# Shaping a nanobody against a fungal protein

The target is a carboxymuconolactone decarboxylase-like domain-containing protein from Agaricomycetes: MPNSSSNEAAHKELYDAGIVMRRKVMGDAYVDNQLKQGVSDFMKPMQDLATEAAWGTIWTRPGLELKQRSLIVIALLASQGKEAELAGHIRGAVNNGATEIEIRETLLQTATYSGMPTGMVSFRVGDATIKKLKEEGKLP

The starting nanobody is: QLQLVESGGGLVQAGGSMRLSCAASGSIEIYYEGWHRQAPGKQRELVAAIIDRSTYYDDSVKGRFTISRDNTKNTVYLQMNSLKVEDTAVYYCARLATSPGRRFYWGQGTQVTVSS

Folding the sequences together gives this model.
Amino acid sequence: MPNSSSNEAAHKELYDAGIVMRRKVMGDAYVDNQLKQGVSDFMKPMQDLATEAAWGTIWTRPGLELKQRSLIVIALLASQGKEAELAGHIRGAVNNGATEIEIRETLLQTATYSGMPTGMVSFRVGDATIKKLKEEGKLP
Amino acid sequence: QLQLVESGGGLVQAGGSMRLSCAASGSIEIYYEGWHRQAPGKQRELVAAIIDRSTYYDDSVKGRFTISRDNTKNTVYLQMNSLKVEDTAVYYCARLATSPGRRFYWGQGTQVTVSS
């Protein structure tokens, strides 16, 4: 049935597509942890915005494969020094089929354009995350 | 233009099974295919979806409903088993098309009624 309320219906459509994509890329456990932390009245608008705008609007677009989108996000988070988010999105990249080598090369590429201290921090996060993924059996 | 046509609804006794079909005419880039339902007096709710090859199910239907796609027929199915009275609703299929521009396409809906 067509939606009867323009803004509420549009946001619900984006949210429904976005939450499915978010869980596919980041994994159910990660999303559940984020949504518990975002349940407060204060956090809810931000969690809704992330799900709708990033996951529902951009990640659902054709033209880049999900792996390619994950590697771009890794580069951005590394360059901005967002360590917790970087670790989460490295895990998401592996869920999307990225290899340890592809992740390493992405971080190297990012380091040459964002500076050596940023590169070293991103590598320490990457190294720790890759080790955990190997222990979990998600990487060879 | 993408057009979606649902079929397969009807009356079924609790505990029974039913298969809904959603045939699409026209082909555009899609990353989301889903089934939603709307019970009388309630808001439309997402039931199950496919993004790429991954599936999603609402907790209320996990283990009972299965979404699948037949690419040769451009058709998405919802297999509904162990039906409950609470599953009674109009079921709509939806696809998110991202070209030309972002738009959800909806079918006309098919009524599923589960009697006790």

The site has two parts. One target helix presents a hydrophobic patch of Ala17, Val20 and Met21, with acidic Glu13 and Asp16 on one side and basic Arg23 and Lys24 on the other. Nearby, another helix ends at Gly56 and Thr57 and leads toward a loop carrying Thr60, Arg61 and Pro62. The nanobody meets the first helix mainly through its framework and its second binding loop, CDR2, while CDR1 and CDR3 reach both parts.

Residues are numbered sequentially along each chain, without an antibody numbering scheme. All structures and outcomes here are computed predictions, plausible but untested by experiment. Each candidate is built from, and compared with, the best design so far: the incumbent.

## 1. Tyrosine 31 to leucine

With leucine replacing tyrosine 31 in CDR1, the modelled interface improves, and this candidate becomes the incumbent. The tyrosine lies against the target's Arg61 and Pro62, whereas leucine settles against Met21 and Thr60. A compact hydrophobic side chain probably fits better between the target's helix and loop.

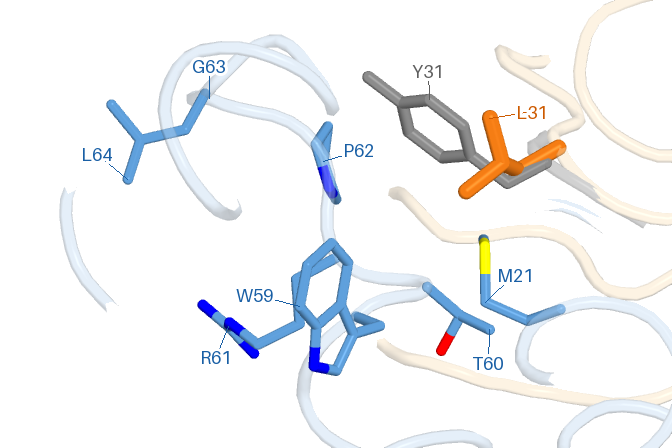
Tyrosine 31 to leucine, with the old side chain gray, the new one orange, and target residues including Met21, Thr60, Arg61 and Pro62 blue. Only one of the repeated predictions is pictured each time, with dashes for its possible hydrogen bonds; the text follows the consensus of the predictions, so the two can differ.

## 2. Glutamate 29 to aspartate

Changing glutamate 29 to aspartate leaves the modelled interface much as it was, so the incumbent stays. Glutamate only grazes the target's Pro62, and the shorter aspartate finds no lasting partner. This edge of CDR1 appears to contribute little with either acid.

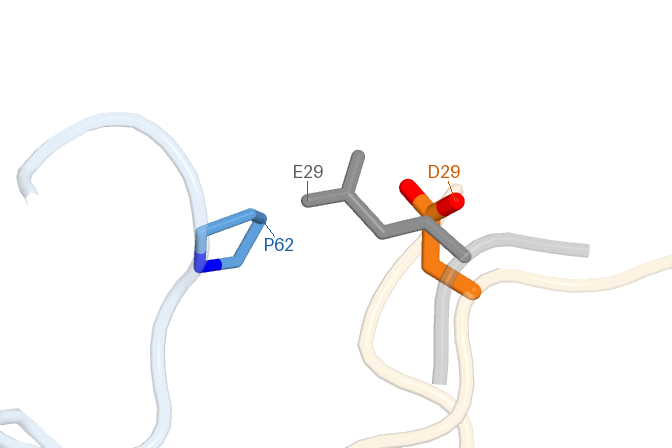
Glutamate 29 to aspartate, beside the target's Pro62.

## 3. Aspartate 52 to histidine

When aspartate 52 in CDR2 becomes histidine, the modelled interface deteriorates, and the change is dropped. Both residues touch the target's Leu66, but histidine trades Lys24 for Met21. Elsewhere, the binder's Leu31 gains contact with the target's Arg61, and the binder's Arg102 comes close to that same positive residue. Removing a negative charge beside a lysine is a plausible cost.

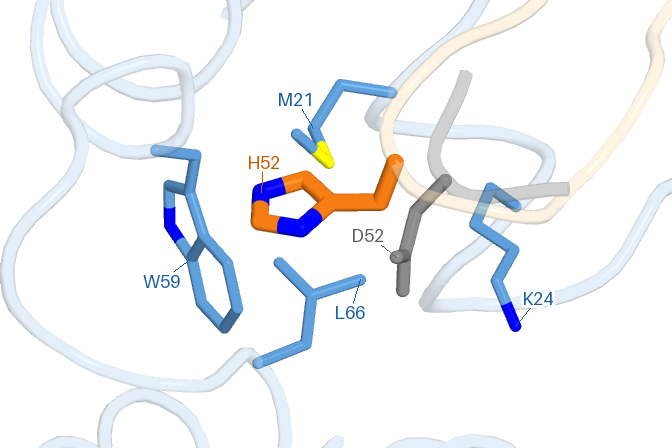
Aspartate 52 to histidine, with the target's Met21, Lys24, Trp59 and Leu66.

## 4. Threonine 98 to serine

This candidate changes threonine 98 to serine in CDR3, and the modelled interface deteriorates sharply. Threonine rests on the target's Pro62, while the serine variant cannot be placed reliably on the target. The missing methyl group may matter for packing or loop shape, but there are no dependable new contacts to check. Threonine stays.

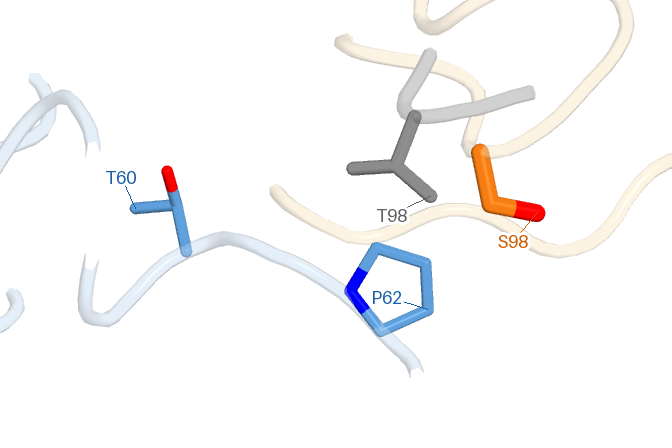
Threonine 98 to serine, overlaid on the incumbent's pose near the target's Thr60 and Pro62.

## 5. Phenylalanine 104 to leucine

Swapping phenylalanine 104 for leucine makes the modelled interface deteriorate severely, and the incumbent stands. The CDR3 ring covers the target's Glu13 and Ala17, and without it no convincing arrangement of the complex emerges. A broad, flat side chain may cover the helix around a small alanine in a way that leucine cannot.

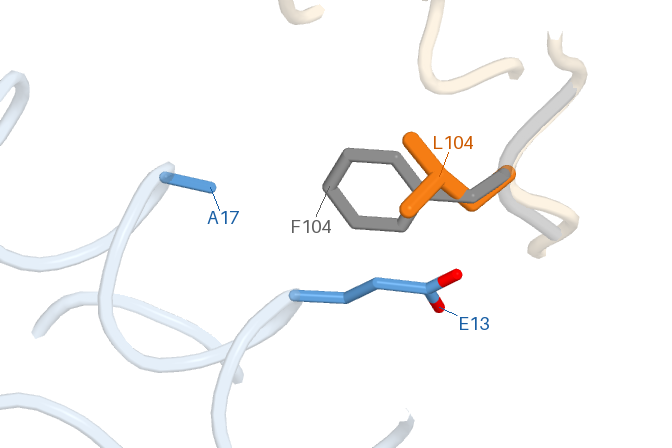
Phenylalanine 104 to leucine, overlaid on the incumbent's pose beside the target's Glu13 and Ala17.

## 6. Leucine 31 to arginine and isoleucine 51 to phenylalanine

Two changes come together, leucine 31 to arginine and isoleucine 51 to phenylalanine. The modelled interface deteriorates greatly, and both are discarded. In the incumbent, Leu31 touches the target's Met21 and Thr60, and Ile51 touches its Val20, Met21 and Lys24. The variant's placement is uncertain. Either a new charge or a bulky ring could disturb the packing around the target's methionine, and their effects cannot be separated.

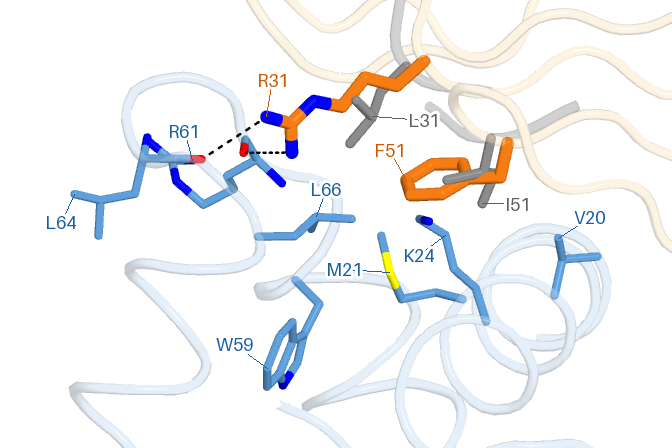
Leucine 31 to arginine and isoleucine 51 to phenylalanine, among target residues including Val20, Met21, Lys24 and Arg61.

## 7. Isoleucine 51 to leucine

On changing isoleucine 51 to leucine, the modelled interface improves, giving a new incumbent. Both isomers contact the target's Val20, Met21 and Lys24. Meanwhile, the binder's Arg102 loses its hydrogen bond to the target's Gly56 backbone and approaches the like-charged Arg61. These contacts do not explain the gain, though leucine's different branching may fit the patch more comfortably.

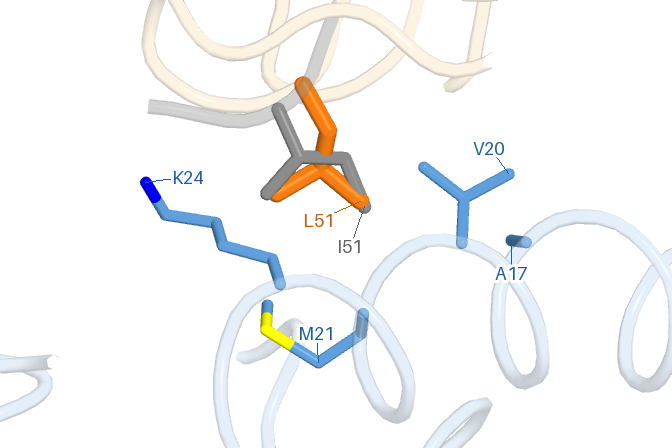
Isoleucine 51 to leucine, with the target's Ala17, Val20, Met21 and Lys24.

## 8. Threonine 98 to asparagine

Asparagine takes the place of threonine 98, and the modelled interface improves, so the change is carried forward. Where threonine sits against the target's Pro62, asparagine only brushes Thr60 and Pro62. Its neighbours do more, however: the binder's Pro100 now meets the target's Pro62, and its Arg102 leans on the target's Thr60.

Asparagine lacks a methyl group just as serine does, so that group cannot be essential. The position more likely matters through the way it arranges CDR3.

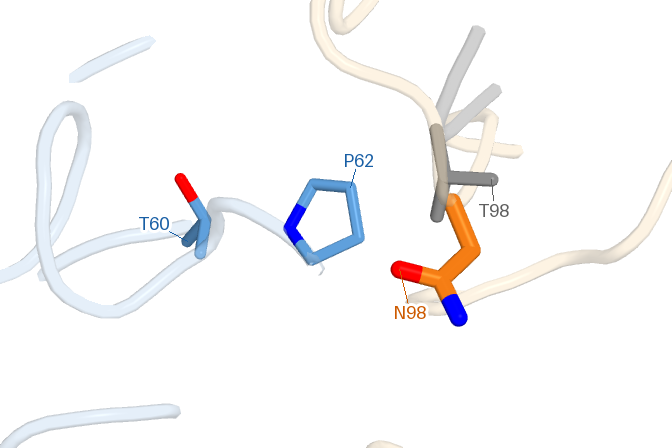
Threonine 98 to asparagine, near the target's Thr60 and Pro62.

## 9. Arginine 53 to aspartate

Reversing a CDR2 charge, arginine 53 to aspartate, leaves the modelled interface about level, and the incumbent remains. Arginine has no stable partner, while aspartate forms a salt bridge with the target's Lys24. The binder's Arg44 and Trp106 also pick up the target's Pro2. An exposed salt bridge may do little more than repay the cost of displacing water from its charges.

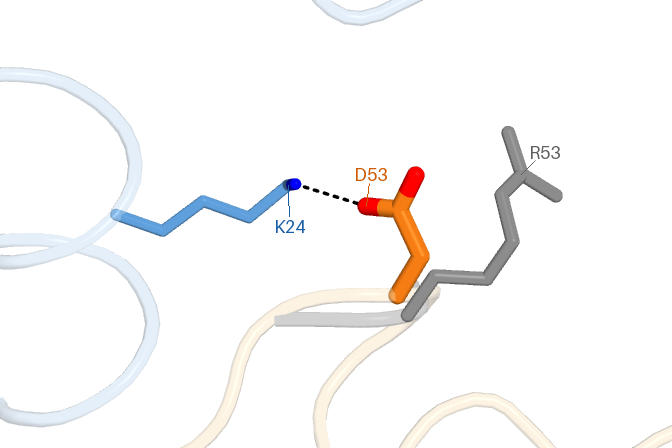
Arginine 53 to aspartate, beside the target's Lys24.

## 10. Serine 99 to valine

After serine 99 becomes valine, the modelled interface deteriorates steeply, so serine is retained. Serine only skims the target's Pro62, and valine makes no persistent contact. Further along CDR3, though, Arg102 loses both its packing on the target's Thr57 and its hydrogen bond to that residue's backbone. Valine, which restricts backbone shape more than serine, may bend the loop unfavorably.

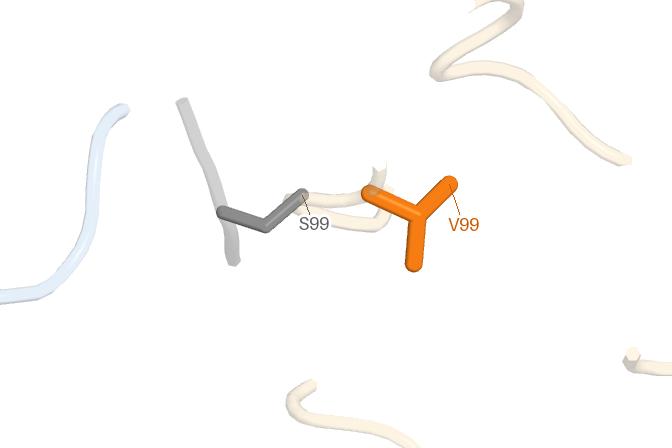
Serine 99 to valine, with the incumbent overlaid on the new pose and no target residue near enough to draw.

## 11. Tyrosine 56 to valine

Here the change is tyrosine 56 to valine in CDR2. The modelled interface deteriorates badly, and the candidate is set aside. Tyrosine lies across the target's Val20 and Arg23, whereas valine contacts Arg23 and Lys24.

The effects spread. The binder's Leu46 moves from the target's Asp16 to Ile19 and Val20, its Tyr32 leaves the target's Ala17, and its Arg44 gains a backbone hydrogen bond with the target's Lys12. This suggests that the nanobody shifts on the helix once the ring is gone.

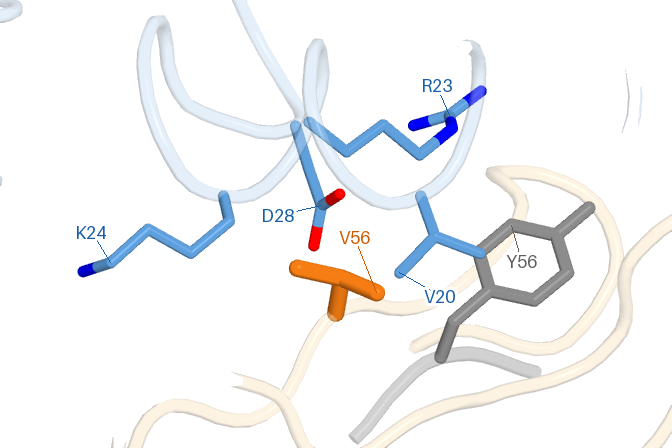
Tyrosine 56 to valine, with the target's Val20, Arg23, Lys24 and Asp28.

## 12. Tyrosine 56 to tryptophan

With tyrosine 56 changed to tryptophan, the modelled interface deteriorates sharply, and tyrosine stays. Tryptophan keeps the contacts with the target's Val20 and Arg23, and the binder's Arg44 gains the target's Pro2 and Lys12. But the binder's Arg102 again loses its hold on the target's Thr57. Since smaller and larger replacements both fare poorly, tyrosine's size may help seat the nanobody across both parts of the site.

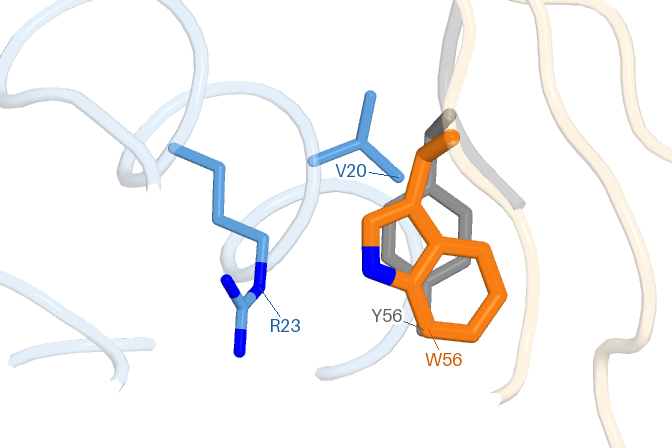
Tyrosine 56 to tryptophan, against the target's Val20 and Arg23.

## 13. Proline 100 to methionine

Replacing proline 100 with methionine makes no appreciable difference to the modelled interface, and the incumbent holds. Either side chain rests on the target's Pro62, although the binder's Arg102 gives up its packing on the target's Thr60. Proline's rigid ring seems dispensable here.

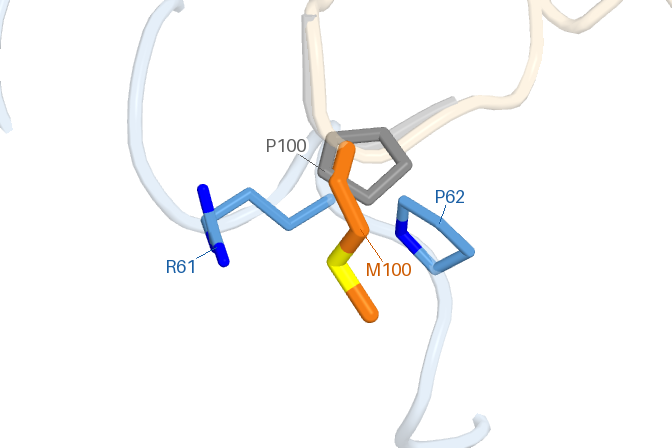
Proline 100 to methionine, near the target's Arg61 and Pro62.

## 14. Leucine 51 to glycine and tyrosine 56 to phenylalanine

Pairing leucine 51 to glycine with tyrosine 56 to phenylalanine makes the modelled interface deteriorate severely, and neither is kept. The original residues together cover the target's Val20, Met21, Arg23 and Lys24, while the variant has no trustworthy placement. Glycine removes a whole hydrophobic side chain and phenylalanine only a hydroxyl, but neither is tried alone, so the loss cannot be assigned.

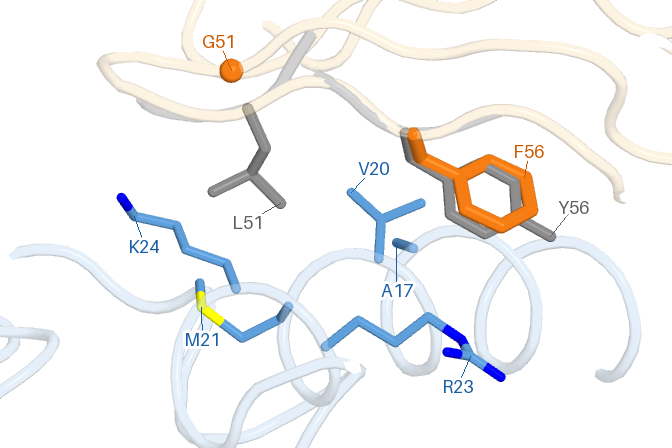
Leucine 51 to glycine and tyrosine 56 to phenylalanine, overlaid on the incumbent's pose with the target's Ala17, Val20, Met21, Arg23 and Lys24.

## 15. Tyrosine 32 to isoleucine and proline 100 to glutamate

This candidate combines tyrosine 32 to isoleucine with proline 100 to glutamate. The modelled interface improves, and both changes enter the incumbent. Isoleucine keeps tyrosine's contacts with the target's Ala17 and Val20, while glutamate exchanges packing on the target's Pro62 for a salt bridge with Arg61.

An aliphatic residue may suit the hydrophobic patch, and an acid may ease repulsion between the target's Arg61 and the binder's Arg102. The gain can only be credited to the pair.

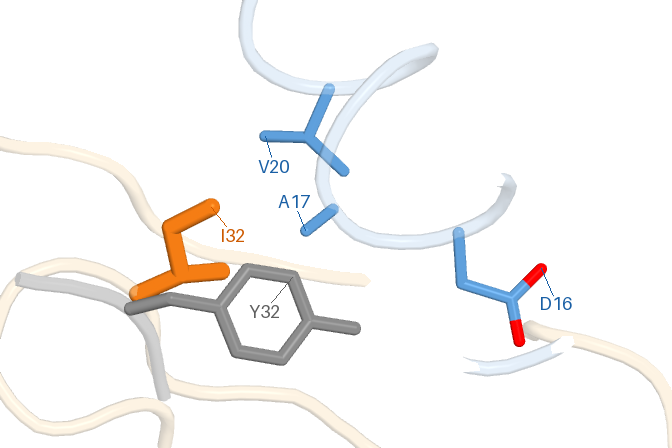
Tyrosine 32 to isoleucine, with the target's Asp16, Ala17 and Val20.

## The resulting design

The best design overall is candidate 15: QLQLVESGGGLVQAGGSMRLSCAASGSIEILIEGWHRQAPGKQRELVAAILDRSTYYDDSVKGRFTISRDNTKNTVYLQMNSLKVEDTAVYYCARLANSEGRRFYWGQGTQVTVSS

It differs from the start by carrying Leu31, Ile32, Leu51, Asn98 and Glu100. Its modelled interface is far better than the original and is predicted with confidence.

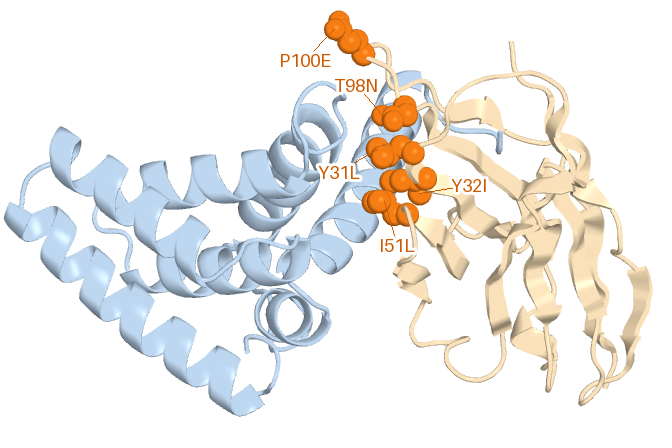
The whole final complex, with the target pale blue, the binder pale orange, and side chains that differ from the start as orange spheres.

## What this target wants from a binder

Around the target's Ala17, Val20, Met21 and Thr60, the predictions favor medium-sized aliphatic side chains: leucine at binder positions 31 and 51, and possibly isoleucine at 32. Along the helix they favor particular rings, with the binder's Tyr56 over the target's Val20 and Arg23, and its Phe104 over the target's Glu13 and Ala17.

Polar partners frame this core. The binder's Asp52 and Ser54 engage the target's Lys24, where a further acid at position 53 adds no clear benefit. Framework residues His36, Leu46 and Trp106 cover the target's Asp16 and Glu13, though none is varied.

At the target's loop, the predictions favor a CDR3 with Asn98 and Ser99 that keeps Arg102 hydrogen-bonded to the target's Thr57 backbone. The binder's Glu100 supplies a partner for the target's Arg61, with a benefit seen only alongside Ile32.

The predictions argue against shrinking the binder's Phe104, substantially resizing Tyr56, or placing histidine at 52, serine at 98 or valine at 99. They also disfavor combining arginine at 31 with phenylalanine at 51, or glycine at 51 with phenylalanine at 56.